# Designing a minibinder for proteasome subunit beta

The target is proteasome subunit beta: MDDDFKSELKNSILKTGTTILGIVCKDGVVMAADRQVTAGNFVMSKTFKKVNQINDYLVVSWTGGVADAQRLSKLIAAELRLKELRSKSRPSVKQSANLVASLTYSQIRQPSMLPNIVGTLIGGFNEDGSAELYTIEPAGSIIRVEDYDANFGSGMPYVLGLLERQYKPGLSVKEGVELAQEALKASTQRDVGSGYGIDVFTITKEGIKKVVEQEIQPTYKDKEK

The starting binder is: MNEKQKKLVELLIEIFKDTRIKPLAVFESPDGEDFYVVFYRPRKTPDGKKYIRLFVFEIDKDGNVYMLSYNVEDVKSLEEVKEEAKRILGL

Structure prediction before any mutation:
């Protein structure tokens, strides 16, 4: 397959969408998303924060059908705090993921949006320092992710392909951040429009940190010729 | 399928070549204009429960690609996975 043909098809695949990914590492979880400045055909991107820190131990990524992710984030944080007070212990990531799934599902009024919501990623760490990644499936169930997952967006085939080739069990969080950045860059045109950027969070026993990423500087060189 | 759709299918196959994401089927929409290119990946939970992750790429006549994914549990064969994919897509 010649490179010009691949470039044309890659551009067609990237016409819409934003990619969200999560990577399970030996010492934490990495969650990342690209940002798309121009909305194009991705009507929901301008109404969401794609990766949202819920509290000191939990990060949730919503895509698609959640119109008020900020309000939902606050609701989830409040419910988790109440659960902690009632049980006198901090919720586990699994318990938190079940609550996120339950509350997210109760906020949906359009059944057609359920697949996007339940495919959303939930990352966190437990009191013992272990980190976990969950996805939400249709009907509100959760599944623990062993290695990695990526959801939403037309660039996702390139992210999935790269992760399939380069992910190895036992990656460190540092290596996971590098992999996430490489995967998200591979899903885009390297010389795309202004304001395109990448957000990366690390989730470890030492806390949740947003890795500040420089925005991808636009160039108008026609490298896709 | 038109030439652009065919080329997109070939690209998807090449992207996942030699990975655990395997081609399963291509389905036609009821009106014959769109195509569902379905891949699957065997997965397990950390406690060993096996399931299949389906990746469905819908390719419209203009060459726009949309992706949805689903998990399929309690299947014994690829034929059951294929039938479940049809059911999920309403085909």
């Amino acid at each position: 397959m010649d490179d010009d043909f691949k470039s044309e098809l890659k551009n067609s695949i990237l016409k819409t969408g934003t990619t969200i990914l999560g990577i399970v590492c030996k010492d934490g979880v990495v969650m990342a998303a690209d940002r798309q400045v121009t909305a194009g055909n991705f009507v929901m991107s301008k109404t969401f924060k794609k990766v949202n820190q819920i509290n000191d131990y939990l990060v949730v990524s919503w895509t698609g059908g959640v119109a008020d992710a900020q309000r939902l984030s606050k609701l989830i944080a409040a419910e988790l705090r109440l659960k902690e007070l009632r049980s006198k212990s901090r919720p586990s990531v699994k318990q938190s993921a079940n609550l996120v799934a339950s509350l997210t599902y109760s906020q949906i009024r359009q059944p057609s949006m359920l697949p996007n919501i339940v495919g959303t990623l939930i990352g966190g760490f437990n009191e013992d320092g272990s980190a976990e990644l969950y996805t939400i499936e249709p009907a509100g169930s959760i599944i623990r992710v062993e290695d990695y997952d990526a959801n939403f967006g037309s660039g996702m085939p390139y992210v999935l392909g790269l992760l399939e080739r380069q992910y190895k069990p036992g990656l460190s969080v540092k290596e996971g951040v590098e992999l996430a950045q490489e995967a998200l860059k591979a899903s885009t045109q390297r010389d795309v429009g202004s304001g395109y950027g990448i957000d990366v969070f690390t989730i470890t026993k030492e806390g949740i940190k947003k890795v500040v990423e420089q925005e991808i500087q636009p160039t108008y060189k026609d490298k896709e010729k | 399928m038109n030439e652009k759709q065919k080329k997109l299918v070939e690209l998807l196959i090449e992207i996942f070549k030699d990975t655990r994401i395997k081609p399963l089927a291509v389905f036609e929409s009821p009106d014959g204009e769109d195509f569902y290119v379905v891949f699957y990946r065997p997965r397990k939970t950390p406690d060993g429960k096996k399931y299949i992750r389906l990746f469905v790429f819908e390719i419209d006549k203009d060459g726009n690609v949309y992706m949805l994914s689903y998990n399929v549990e309690d299947v014994k064969s690829l034929e059951e996975v294929k039938e479940e994919a049809k059911r999920i897509l309403g085909l």

All structures and binding effects described here come from computation, and none has been measured.

## L11→E and E73→I

Could L11→E and E73→I boost the binder's affinity for the target? No, predicted binding stays about level, so the parent sequence is kept. In the first helix, L11 packs against target L9 and I13, a greasy surface where glutamate finds no lasting contact. Loop residue 73 goes from grazing target I143 to packing against target E137. The loss and gain may cancel, though the binder also shifts position.

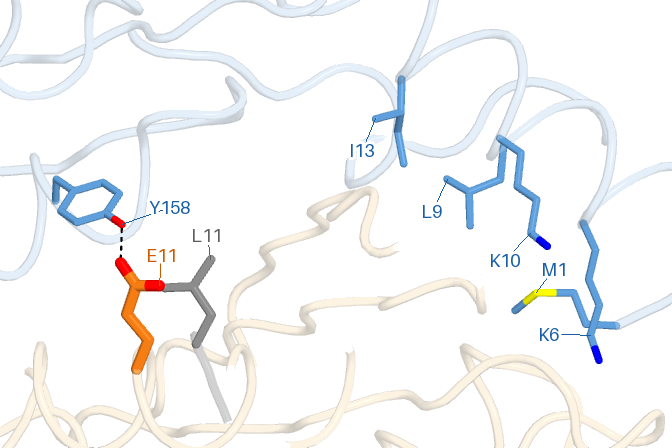
L11→E is shown near target L9 and I13, with the old side chain gray, the new one orange and target residues blue. Dashes in these pictures mark polar contacts in a single prediction; the description keeps to bonds found in a majority of the models.

## K7→R and Y51→Q

Does binding survive K7→R and Y51→Q intact? No, it is predicted to weaken, and the parent sequence stays. Helical K7 lies against target F5 and L9, while Y51, on the third strand, rests on target I143. Neither replacement holds a contact, and the binder moves. Lost hydrophobic packing is a plausible cause, but either substitution could be responsible.

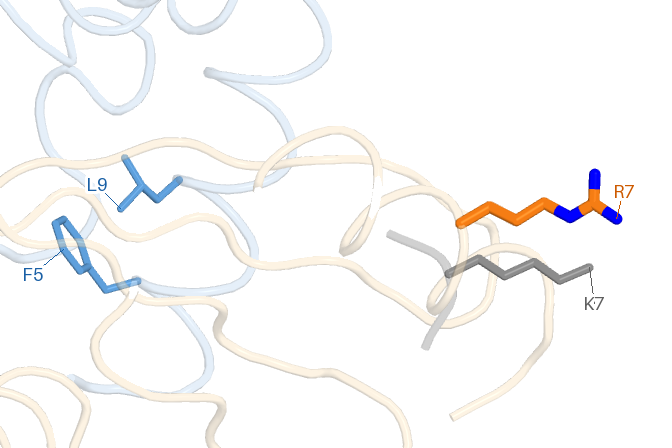
K7→R is shown with target F5 and L9.

## T45→R

Does the T45→R variant enhance binding? No, it reduces predicted binding and is set aside. On the second strand, T45 only brushes target I143, R144 and E146. Arginine might pair with that glutamate, yet it forms no stable contact. The binder shifts and its V65 leaves target I13, suggesting that a long, charged side chain fits poorly here.

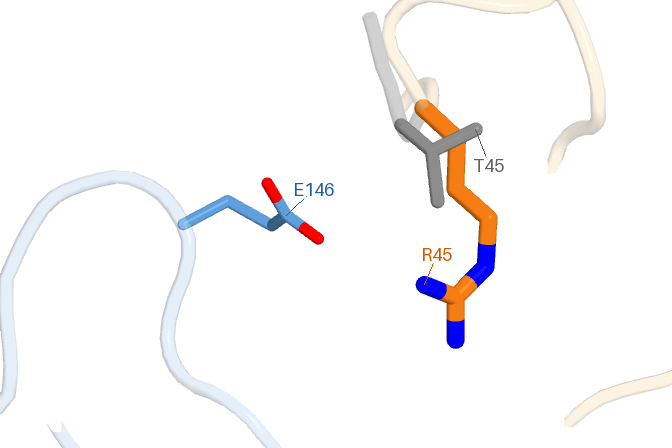
T45→R is shown near target E146, with the old binder overlaid on the new pose.

## P46→R

Could P46→R strengthen binding? No, the prediction is weaker binding, so proline stays. This loop residue packs against target R144. Arginine gains a salt bridge to target E146 but brings its positive charge close to R144. That repulsion, perhaps together with the loss of proline's rigidity, may outweigh the new pairing.

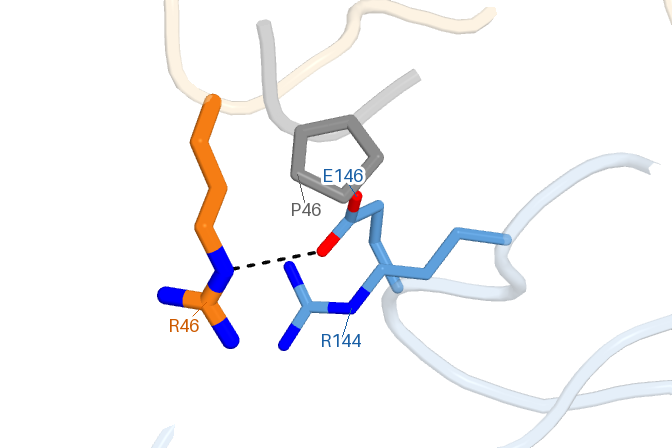
P46→R is shown with target R144 and E146.

## E14→V

Does binding withstand E14→V? No, it is predicted to weaken, and the variant is dropped. Both residues merely graze target R165 from the first helix, so local contacts explain little. The binder shifts, its K7 leaving target F5 and its V65 leaving target I13. Valine's poorer fit to helices could contribute.

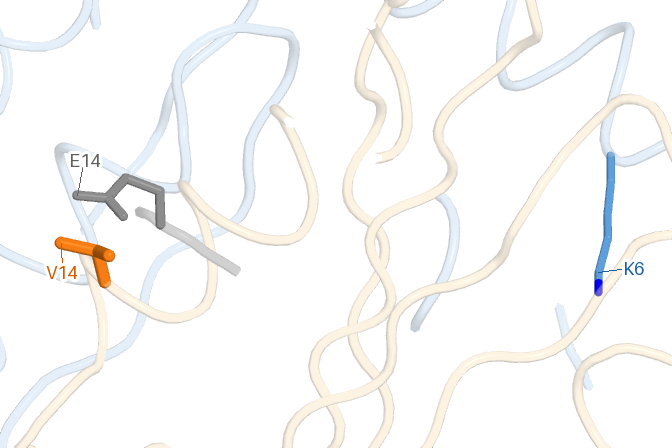
E14→V is shown with target K6.

## F55→H and L68→M

Does the variant with F55→H and L68→M enhance binding? Yes, it enhances predicted binding and becomes the parent sequence. On the third strand, histidine keeps phenylalanine's packing against target L160. On the fourth, L68 has no regular partner, whereas the longer, more flexible methionine reaches target V118 and G119. This added packing may help, although the two substitutions are not tested separately.

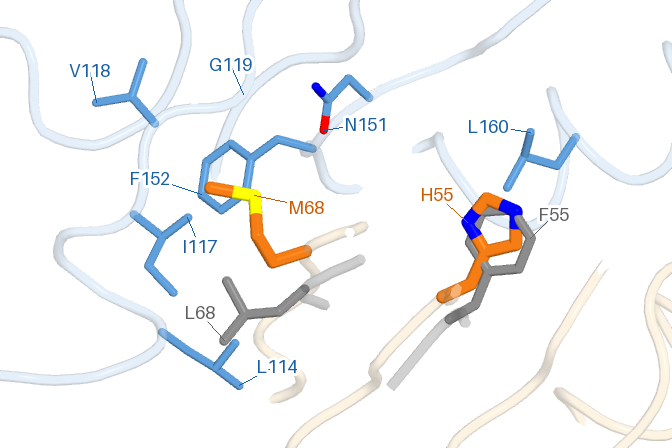
F55→H and L68→M are shown with target residues including V118, G119 and L160.

## Y66→M

Could Y66→M raise affinity? Yes, it is predicted to, and methionine joins the parent sequence. Y66, on the fourth strand, makes no consistent contact, but its replacement packs against target F152. A flexible, sulfur-containing side chain can settle against an aromatic ring where a rigid tyrosine may not fit, a likely reason for this single substitution's gain.

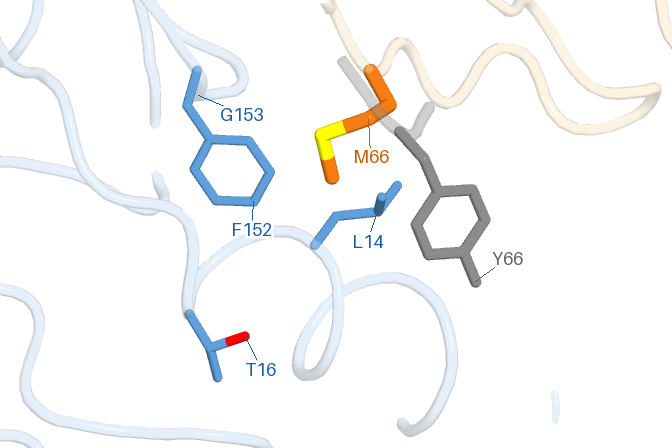
Y66→M is shown with target L14, T16, F152 and G153.

## I13→L and E58→L

Does binding come through I13→L and E58→L intact? No, computed binding weakens, and neither is kept. Binder position 13, in the first helix, and position 58, on the third strand, have no sustained contact with the target before or after. The contacts leave this loss unexplained.

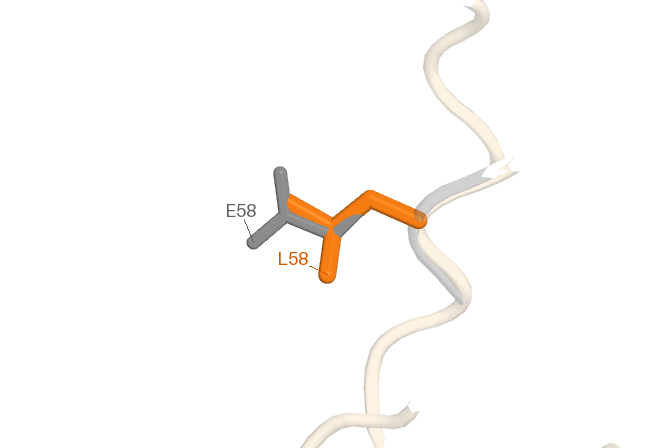
E58→L is shown with the old binder overlaid on the new pose and no target residue near enough to draw.

## R53→N and H55→I

Does combining R53→N and H55→I enhance binding? No, predicted binding falls sharply, and the parent sequence stands. On the third strand, R53 forms salt bridges with target E137 and D149, while H55 packs against target L160. Short, neutral asparagine cannot supply those bridges, and isoleucine replaces a flat ring with a branched chain. Either could hurt, but the variant has no reliable docking position from which to read new contacts.

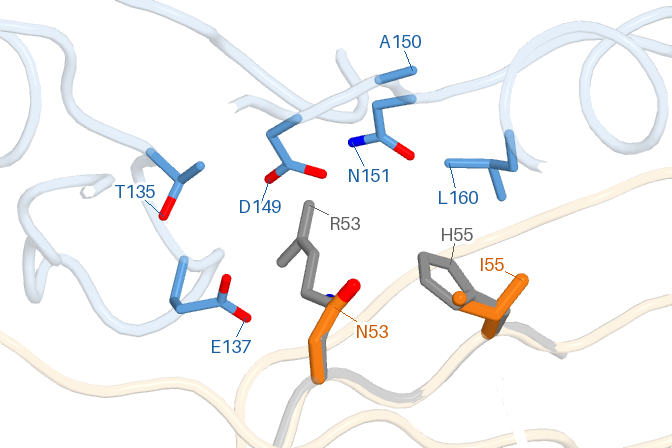
R53→N and H55→I are overlaid on the earlier design's pose, near target E137, D149 and L160.

## H55→Y and M67→G

Could H55→Y and M67→G tighten binding? Yes, they are predicted to, and both enter the parent sequence. Tyrosine keeps the contact with target L160, adds packing on M156 and hydrogen bonds to D149, suiting a spot where hydrophobic and acidic groups meet. On the fourth strand, glycine gives up methionine's packing on target N151 and M156 but gains a backbone-to-backbone hydrogen bond with G153. Removing the side chain may let the backbones approach and leave room for tyrosine, so the pair may cooperate.

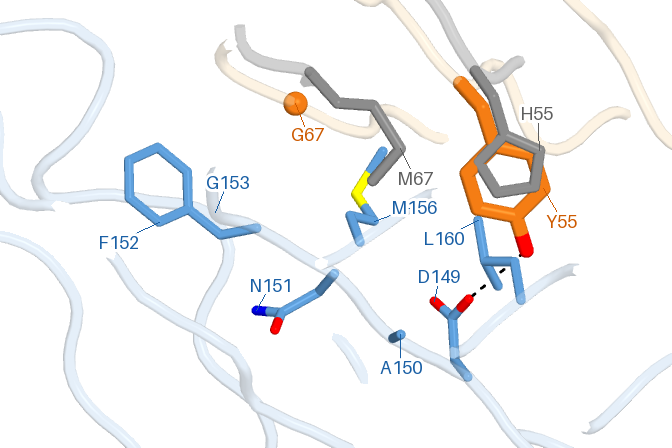
H55→Y and M67→G are shown with target D149, G153, M156 and L160.

## R43→L, S69→L and E73→Q

Does binding survive R43→L, S69→L and E73→Q? No, it is predicted to weaken greatly, and all three are discarded. On the second strand, leucine forfeits R43's salt bridges to target D147 and D149 and its hydrogen bond to the Y148 backbone. On the fourth, S69's hydrogen bonds with target N151 give way to leucine packing on target M156. Glutamine loses E73's contact with target I143. One new hydrophobic contact probably cannot repay so many lost polar ones.

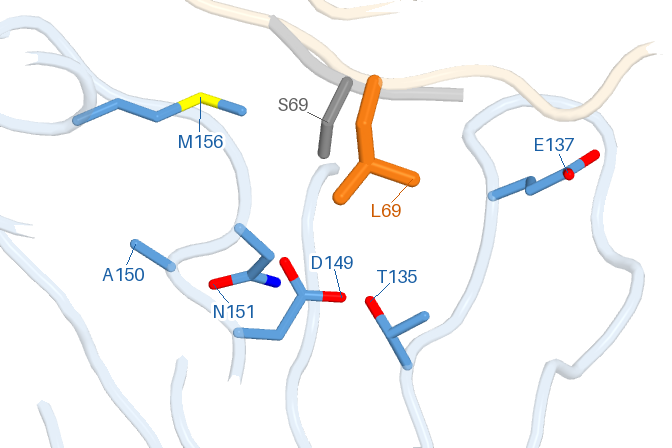
S69→L is shown with target residues including N151 and M156.

## K17→R and Y55→L

Does the variant with K17→R and Y55→L bind better? No, its predicted binding is reduced, so the parent sequence remains. Loop residue 17 hydrogen bonds to target R165 through its backbone, which arginine does too. Leucine at 55 still packs against target M156 and L160 but has no hydroxyl to offer D149. That missing bond is the likelier cause, though the pairing leaves room for doubt.

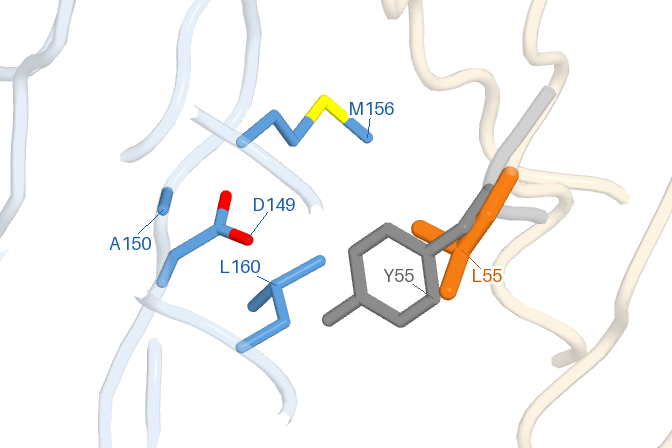
Y55→L is shown with target D149, A150, M156 and L160.

## Y51→R and F57→W

Could Y51→R and F57→W boost affinity? No, they cause a large predicted drop and are not retained. Both sit on the third strand. Arginine, like glutamine earlier, loses tyrosine's packing on target I143. Tryptophan touches the same target M156 and P157 as phenylalanine, adding bulk without new partners. Binder R43 also loses its bonds to target Y148 and D149, suggesting a wider disturbance.

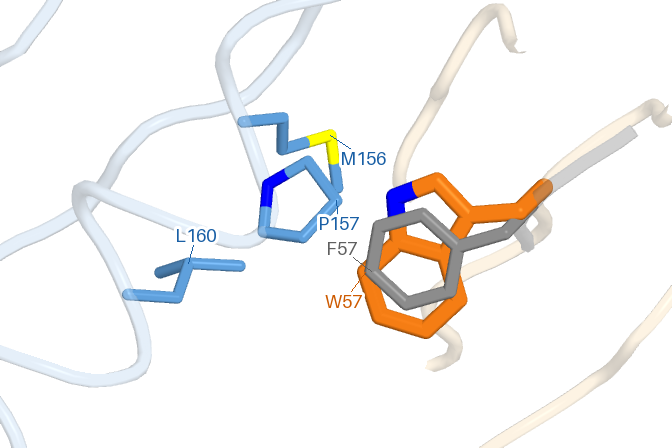
F57→W is shown with target M156, P157 and L160.

## L11→W, R43→K and V65→F

Does binding survive L11→W, R43→K and V65→F intact? Yes, and it is predicted to improve, making this the parent sequence. L11 by now only skims target Y158, while tryptophan packs against both P157 and Y158. On the fourth strand, phenylalanine turns V65's faint touch on target S154 into packing on S154 and P157. Lysine at 43 keeps the bonds to target D147 and the Y148 backbone but loses D149. The rings around the target's proline plausibly drive the gain, though no substitution is isolated.

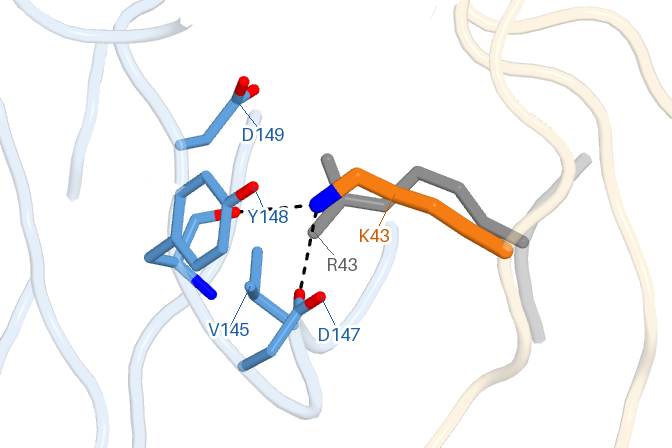
R43→K is shown with target V145, D147, Y148 and D149.

## T19→E, M66→L and S69→Q

Do T19→E, M66→L and S69→Q enhance binding? No, predicted binding is much weaker, and the parent sequence is unchanged. Loop residue T19 rests on target E164 and R165, M66 nestles among target K15, T16 and F152 to S154, and S69 hydrogen bonds to the target's N151 backbone. Glutamate might repel E164, branched leucine might fit less well, and glutamine might crowd serine's site. These remain guesses, because the variant's placement on the target is uncertain.

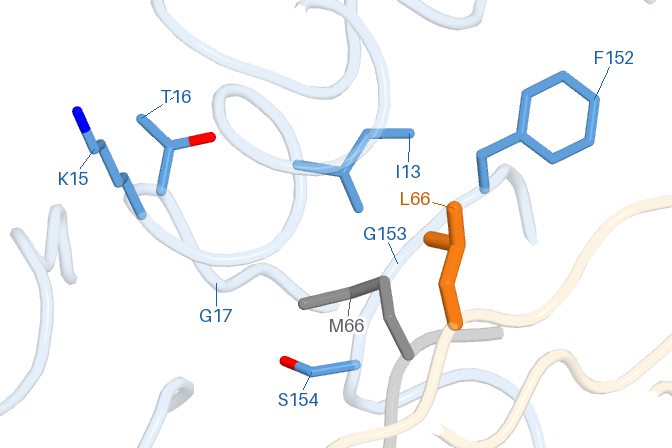
M66→L is shown with target residues including K15, T16, F152, G153 and S154.

## T45→K and E73→R

Could T45→K and E73→R increase affinity? No, they are expected to reduce it, and neither is adopted. Lysine at 45 only grazes target E146, while arginine at 73 packs on target I143 as glutamate does. Neighboring binder K44 loses its salt bridge and packing with E146. As with T45→R, a long positive side chain at 45 may unsettle this region, though R73 could share the blame.

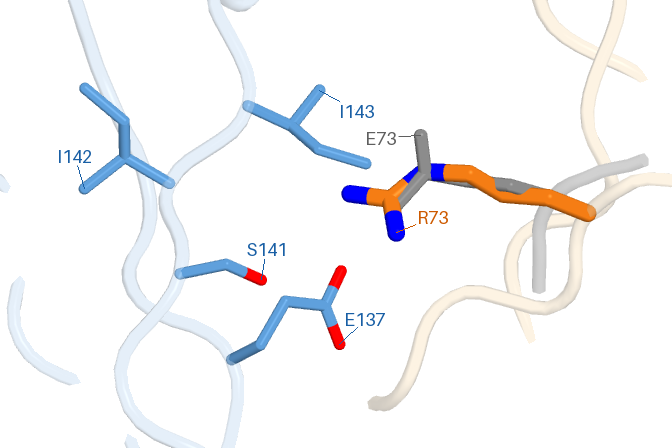
E73→R is shown with target E137, S141, I142 and I143.

## The final design

The best design carries L11→W, R43→K, F55→Y, V65→F, Y66→M, M67→G and L68→M. It is predicted to bind far better than the start, with a confidently modelled interface.

Its sequence is: MNEKQKKLVEWLIEIFKDTRIKPLAVFESPDGEDFYVVFYRPKKTPDGKKYIRLYVFEIDKDGNFMGMSYNVEDVKSLEEVKEEAKRILGL

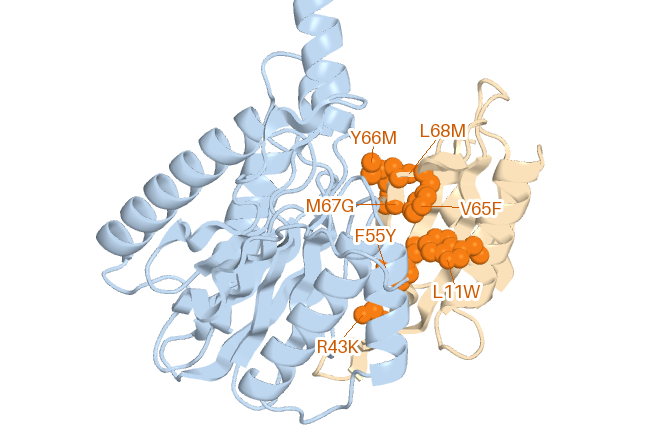
The final complex shows the target in pale blue and the binder in pale orange, with side chains that differ from the start as orange spheres.

## What this target wants

The predictions favor hydrophobic cover for the target helix spanning M156 to G161. Binder W11, L12, I15, F16, F57 and F65 surround target P157, while tyrosine at 55 combines packing on M156 and L160 with a hydrogen bond to D149.

Along the target's N151 to S154 loop, they favor a close fit from the binder's fourth strand: flexible methionines at 66 and 68, glycine at 67 and a small, hydrogen-bonding serine at 69.

The target's acidic residues call for well-placed positive charges, with binder R20 and R41 at E164, lysine or arginine at 43 for D147, K44 at E146, and R53 between E137 and D149. Binder Y51 and P46 cover target I143 and R144.

Extra positive charge is not a general remedy, and the predictions disfavor it at binder positions 45, 46 and 51. They also caution against removing the charges at 43 and 53 or enlarging 57 and 69, although those lessons come from combined substitutions and are less certain.